# Nanobody edits at the surface of a YCII-related protein

The target is a YCII-related domain-containing protein from Microbacteriaceae: MSNFVLAFRSKPDVMATEEEISDWNAWFQKLGGSVVDKGNRIGEVTLLGEGAGANQISGYSVIDASDFSGAVEIAKGCPGLKYGGSVEVGQPIAM

The starting binder is a nanobody (VHH): QVQLQESGGGLVQPGGSLRLSCAASGTTEELYLLGWYRQAPGKERELVASIYYNGSTKYAESVEGRFTISRDNVKNTLYLQMNSLKPEDTAMYYCRDLWTDSWGQGTQVTVSS

In silico complex, binder last:
């Protein structure tokens, strides 16, 4: 099992509805022990440099998975994808 | 592990006003979406009003124009100003952090003539 960072991205200035929040809570409950750090929602964002696309960071989590493809499969269930968001899956590298 | 504590309930005559408060503790971070719910005897708990950290609000139709939700992010406190109270507003009122699904213990509001 390895740690993977999930960086959630969504449209600027669009707040998650109660329905979306409920879906997020259900998803995290389903993941259970695979969640290493549930993380936080991110409020104000300032971009320095060039960004990718219209979405901006709106939250993050750390999960356990057996490998990168397993982490991607978990991330495919992310509710943000259903509401126009995106998710980046990354493997931390020791510094 | 957000902890929520309501206060400000009581007995009031129809047409009167009350202001409910909800103090949040156990976190230093701003809470994303907070709400007031109420439950009258024999009824299901219902949303009264909610407010996002950026100040955007939503109200139940039955209270719109009479109730005002607000928050003080510095004090980490949620408020409900209730004006023109009616007997049908009688209920236990609960504070909720919608993201963490944390609830307060409730404060009783009784409107009687």
């Amino acid at each position: 099992m390895s740690n993977f960072v999930l960086a959630f991205r969504s449209k600027p200035d669009v707040m998650a509805t109660e329905e979306e929040i409920s879906d997020w809570n259900a998803w995290f409950q389903k993941l259970g022990g695979s969640v290493v750090d549930k993380g936080n929602r991110i409020g104000e964002v300032t971009l320095l440099g060039e960004g990718a696309g219209a979405n901006q960071i709106s939250g993050y989590s750390v999960i356990d998975a057996s490998d990168f493809s397993g982490a991607v499969e978990i991330a495919k269930g992310c509710p943000g994808l259903k509401y126009g968001g995106s998710v980046e899956v990354g493997q931390p590298i020791a510094m | 592990q957000v902890q929520l504590q309501e206060s400000g309930g009581g007995l009031v005559q129809p047409g009167g006003s009350l202001r409910l408060s909800c103090a949040a503790s156990g976190t230093t971070e701003e809470l994303y979406l907070l709400g007031w719910y109420r439950q009258a005897p024999g009824k299901e708990r219902e949303l009264v009003a909610s407010i996002y950290y950026n100040g955007s609000t939503k109200y139940a139709e039955s209270v719109e124009g009479r109730f005002t939700i607000s928050r003080d992010n510095v004090k980490n406190t949620l408020y409900l100003q209730m004006n023109s109270l009616k007997p049908e507003d009688t209920a236990m009122y609960y504070c909720r952090d919608l993201w963490t699904d944390s609830w307060g213990q409730g404060t009783q509001v009784t409107v009687s003539s």

The site comprises a helical face bearing target E18, I21 and N25, and loops bearing target M15, A16, R41 and G43. Numbering is sequential along each chain, rather than by an antibody convention. All structures are computed, and outcomes are judged from the modelled interface, not measured. Each mutant is made from the best design so far, called the reference.

## The aromatic core and its neighbours

Y53W enlarges a CDR2 residue that rests on target M15 and G43. Versus the reference, this mutant is probably an equally good binder, and it is set aside. The tryptophan also reaches target E44, apparently to little effect.

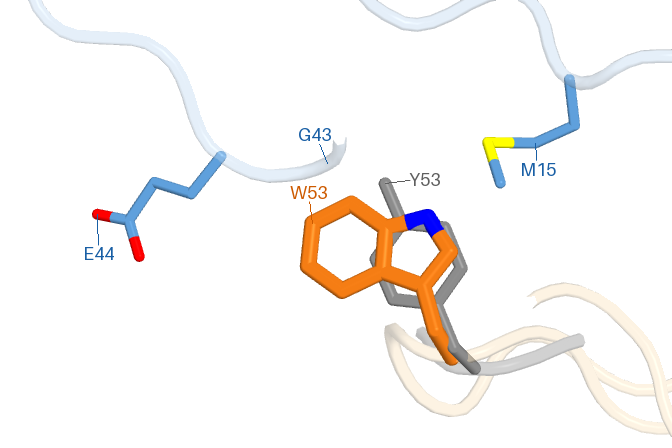
Y53W beside target M15, G43 and E44, with the old side chain gray, the new one orange and target residues blue. Only one of the repeated predictions is pictured each time, with dashes for its possible hydrogen bonds; some don't hold up in repeat predictions, and the text doesn't count them.

Y32W, Y53F and W99D alter all three CDRs. Binder Y32 hydrogen-bonds to the target A16 backbone and contacts M15, A16, I21 and R41. Binder Y53 lies as before, and W99 covers target I21, W24 and R41. The edits make for a far worse predicted binder. No reliable pose emerges, and blame cannot be apportioned.

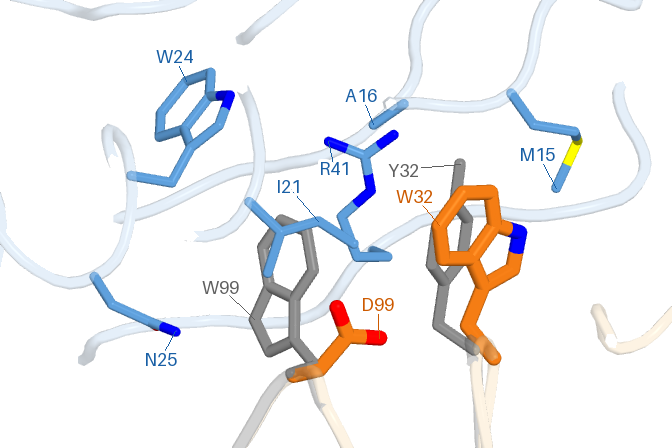
Y32W and W99D laid onto the earlier pose, near target A16, I21, W24 and R41.

Y32L, Y52D and L98A replace both tyrosines that bond to the target A16 backbone, plus a CDR3 leucine touching target E18. The target is expected to find this mutant a much looser partner. Its placement is uncertain, perhaps because two rings and their hydroxyls disappear together.

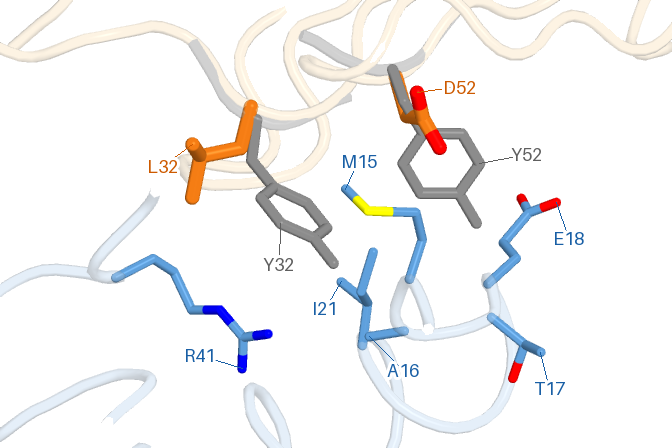
Y32L and Y52D laid onto the earlier pose, near target M15, A16 and I21.

R96F replaces a CDR3 arginine with no consistent target contact. The computed binding outcome is a loss, with no convincing pose. Direct contacts do not explain this, though the positive charge may suit nearby target E18.

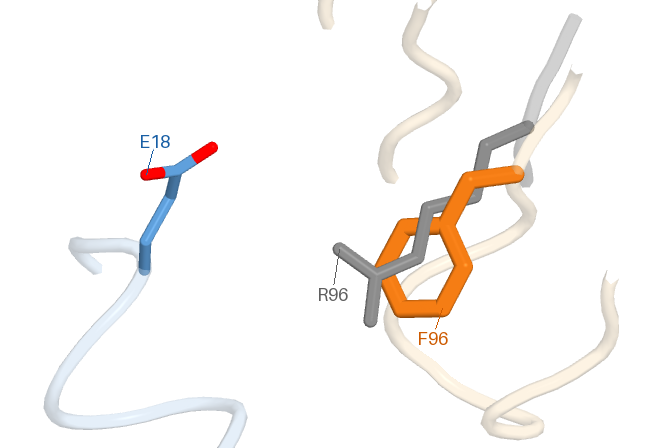
R96F near target E18.

Y32L alone removes the CDR1 ring lying among target M15, A16, I21 and R41. It renders the binder less potent in the prediction, and the pose becomes unreliable. Leucine remains hydrophobic but offers no hydroxyl to the target backbone, which may be the deficit.

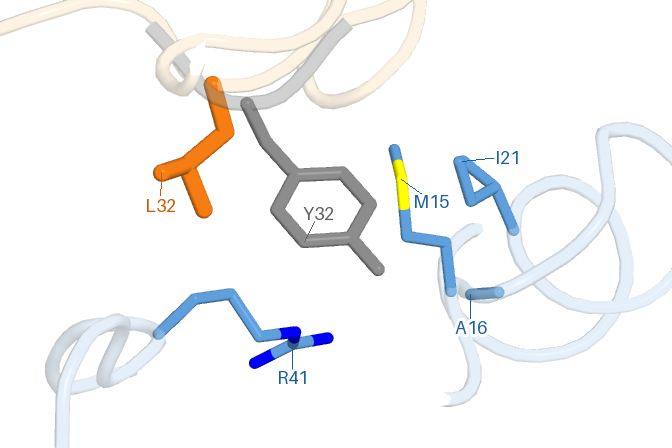
Y32L among target M15, A16, I21 and R41.

## The CDR1 and CDR2 rim

E29Y changes a CDR1 glutamate that only grazes target N40. The binder may well bind more avidly with this edit, according to the model, and the mutant becomes the reference. Y29 lies against target N40, where a ring probably offers more packing surface than a flexible acid.

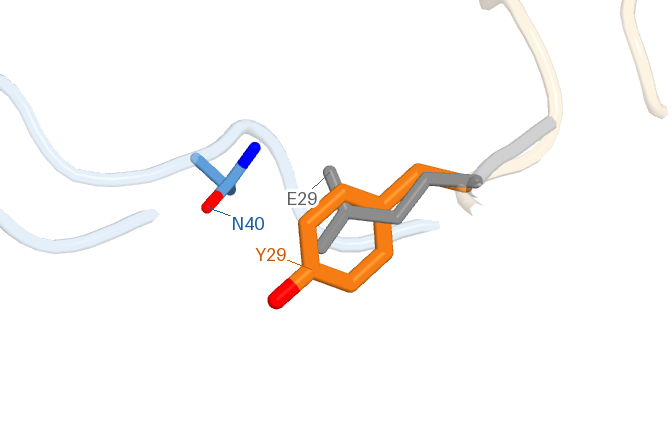
E29Y beside target N40.

E30I, Y53W and S56K combine two positions lacking stable target contact with the CDR2 ring on target M15 and G43. Versus the reference, this mutant is probably the stronger binder, and all three edits are carried forward. W53 adds target E44, K56 brushes target M15, and I30 makes no lasting contact. None can be credited alone, although the shift toward positive charge may suit this acidic target.

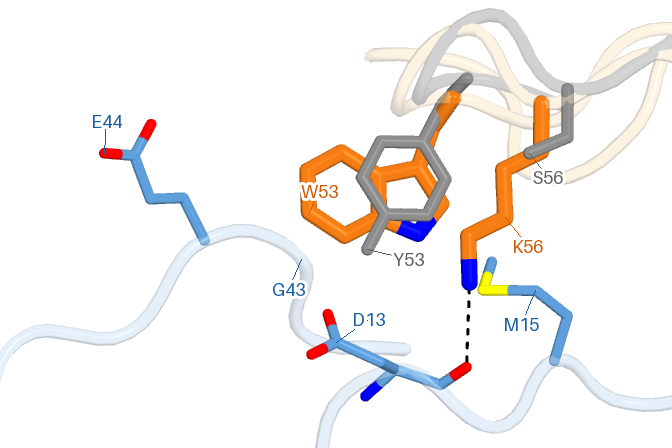
Y53W and S56K near target D13, M15, G43 and E44.

## Contacts with the M15 loop and the helix

Y32E, L33M, Y52V and R96I replace the two tyrosines bonded to target A16, a leucine skimming target I21, and an arginine that now forms a salt bridge with target E18. Together they make for a much worse binder in the calculation. No dependable pose remains, plausibly because several polar anchors vanish at once.

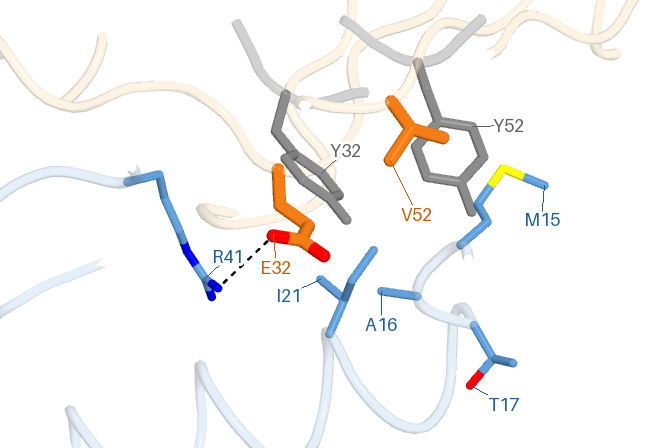
Y32E and Y52V near target M15, A16, I21 and R41.

Y29F, L33G, N54Y and L98F act on residues touching target N40, I21, M15 and E18, respectively. Binder Y29 now also hydrogen-bonds to N40. With these edits, the target is predicted to find the binder a far looser partner. The pose is unresolved, and the missing hydroxyl, flexible glycine or added bulk could each contribute.

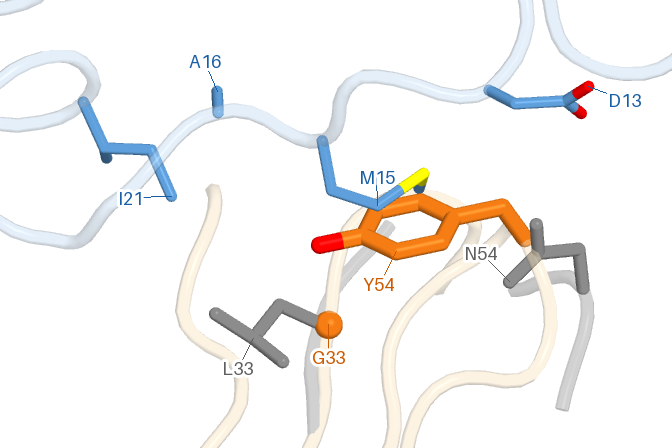
N54Y and L33G laid onto the earlier pose, near target M15, A16 and I21.

Y52E substitutes an acid for the CDR2 ring that contacts target M15 and A16 and bonds to the A16 backbone. The modelled outcome is a large loss of binding, without a trustworthy pose. Glutamate probably covers methionine poorly, and it cannot normally donate a hydrogen bond to a backbone carbonyl.

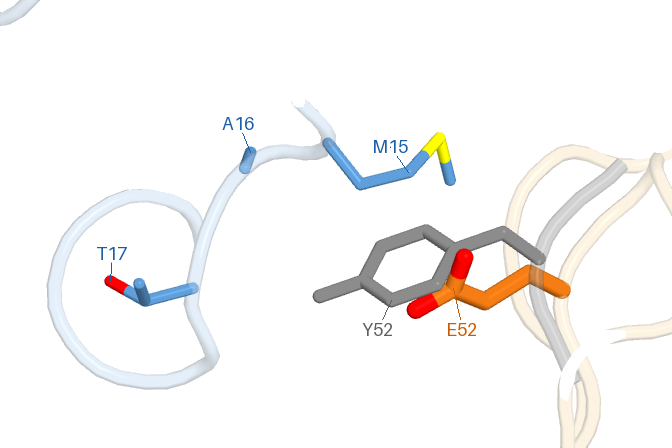
Y52E beside target M15, A16 and T17.

Y52W, K56R, L98V and W99Y change two CDR2 residues by target M15 and two CDR3 residues on the helix, where L98 meets target E18 and W99 covers I21, W24 and R41. They render the binder more potent by prediction, giving a new reference.

W52 keeps M15 and the A16 backbone bond, while R56 rests on M15 and bonds to the target D13 backbone. V98 adds target I21, and Y99 gives up W24 but hydrogen-bonds to R41. Elsewhere, binder L33 settles onto I21 and framework Y37 bonds to target E18. The richer hydrogen bonding may explain the gain, but no edit is isolated.

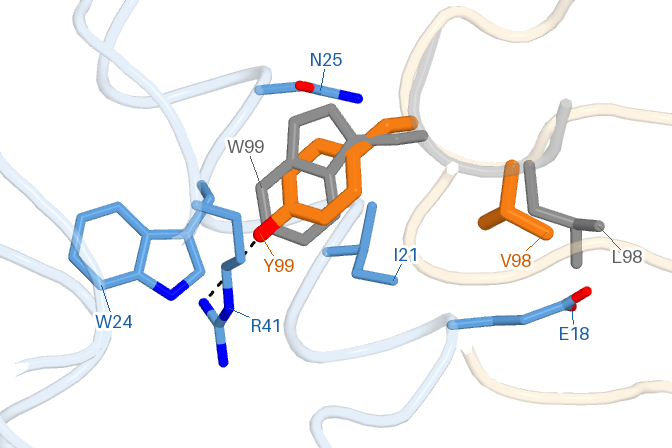
W99Y and L98V near target E18, I21, W24, N25 and R41.

## Around target R41 and I21

Y99D replaces the CDR3 ring that lies on target I21 and R41 and hydrogen-bonds to R41. The binder may well grip the target more avidly, the model suggests, and D99 enters the reference. It forms a salt bridge with R41 and retains the position's backbone bond to target N25. Charge pairing apparently outweighs the lost packing. D99 also appeared in an earlier, much weaker mutant, which shows how companion edits can obscure a residue's value.

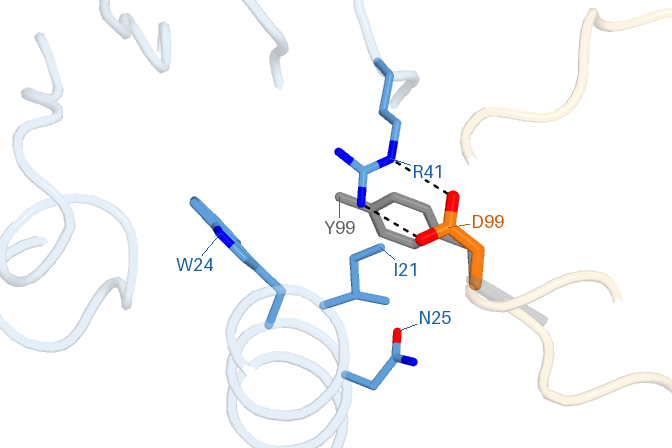
Y99D near target I21, N25 and R41.

Y32Q changes the tyrosine that now contacts target A16, I21 and R41 and still bonds to the A16 backbone. Versus the reference, the mutant is probably a far weaker binder. Q32 keeps I21 and R41 but loses A16 entirely. New contacts from binder N54 to target M15 and binder D99 to target I21 do not compensate. Taken with Y32L, this suggests that the position needs both a ring and a well-placed hydroxyl.

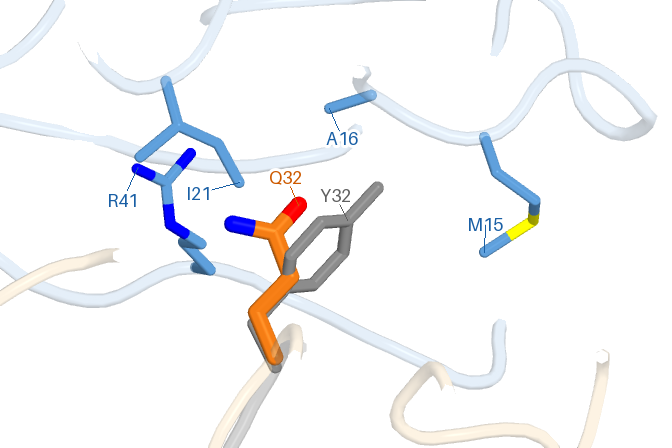
Y32Q among target M15, A16, I21 and R41.

L33N, N54S and D99K alter the leucine on target I21, an asparagine just reaching target M15, and the aspartate paired with target R41. They make for a far worse predicted binder, with no credible pose. Lysine facing arginine and a polar group facing isoleucine are both plausible causes.

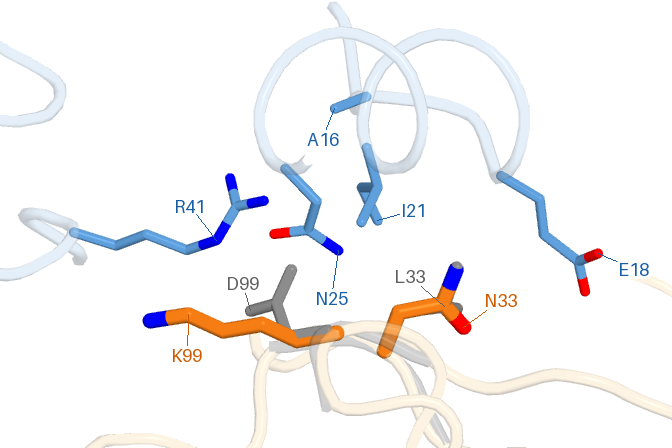
D99K and L33N laid onto the earlier pose, near target I21, N25 and R41.

## The helix face and the CDR2 edge

V98P puts proline in place of the CDR3 valine resting on target E18 and I21. The target is expected to find this an essentially unchanged partner, so valine stays. P98 preserves both contacts and gains a backbone bond to target N25. Either compact nonpolar residue seems to fit.

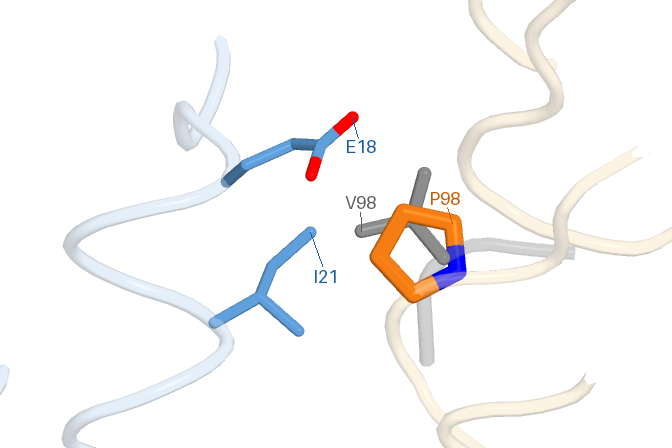
V98P against target E18 and I21.

N54Y enlarges the CDR2 asparagine that lightly touches target M15. The computed binding outcome, compared with the reference, is a loss, and the edit is dropped. Y54 does pack against M15, so the contacts do not explain the result.

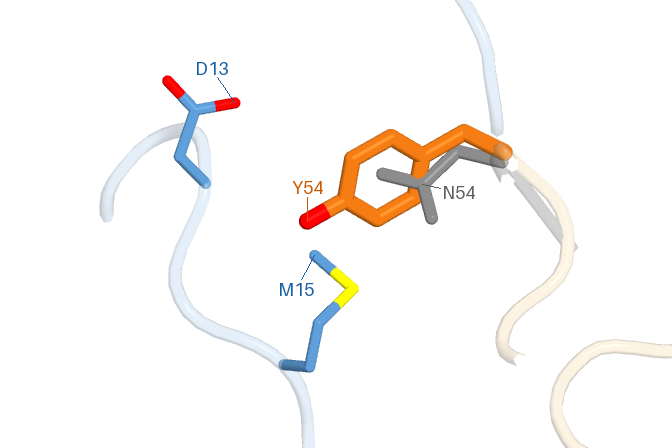
N54Y near target D13 and M15.

## The interface as a whole

The best design carries E29Y, E30I, Y52W, Y53W, S56R, L98V and W99D. It is predicted to bind far better than the start, with a confidently modelled interface.

Its sequence is: QVQLQESGGGLVQPGGSLRLSCAASGTTYILYLLGWYRQAPGKERELVASIWWNGRTKYAESVEGRFTISRDNVKNTLYLQMNSLKPEDTAMYYCRDVDTDSWGQGTQVTVSS

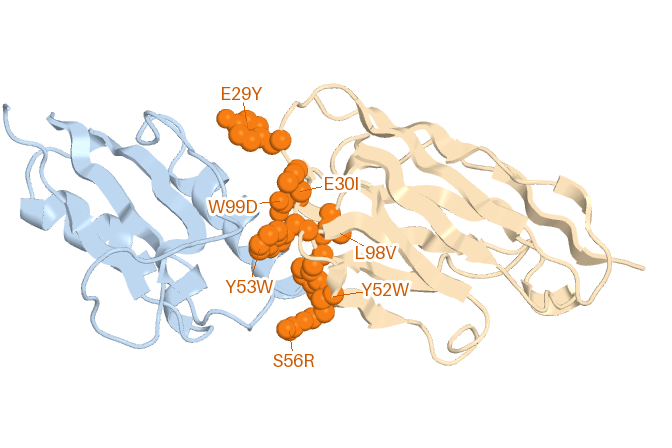
The final complex, with the target pale blue, the binder pale orange and side chains that differ from the start as orange spheres.

The predictions favor a core of aromatic hydrogen-bond donors directed at the target A16 backbone: tyrosine at binder 32, and tryptophan or tyrosine at 52. On the helix, they favor nonpolar L33 and a compact valine or proline at 98 against target I21, with binder R96 and Y37 meeting target E18. Aspartate at 99 complements target R41. At the rim, tyrosine at 29 suits target N40, either tyrosine or tryptophan serves at 53, and R56 reaches target D13 and M15, although its separate contribution is untested.

The predictions disfavor leucine or glutamine at 32, glutamate at 52, phenylalanine at 96 and tyrosine at 54. Lysine at 99 and loss of the leucine at 33 are also suspect, but were tried only alongside other edits.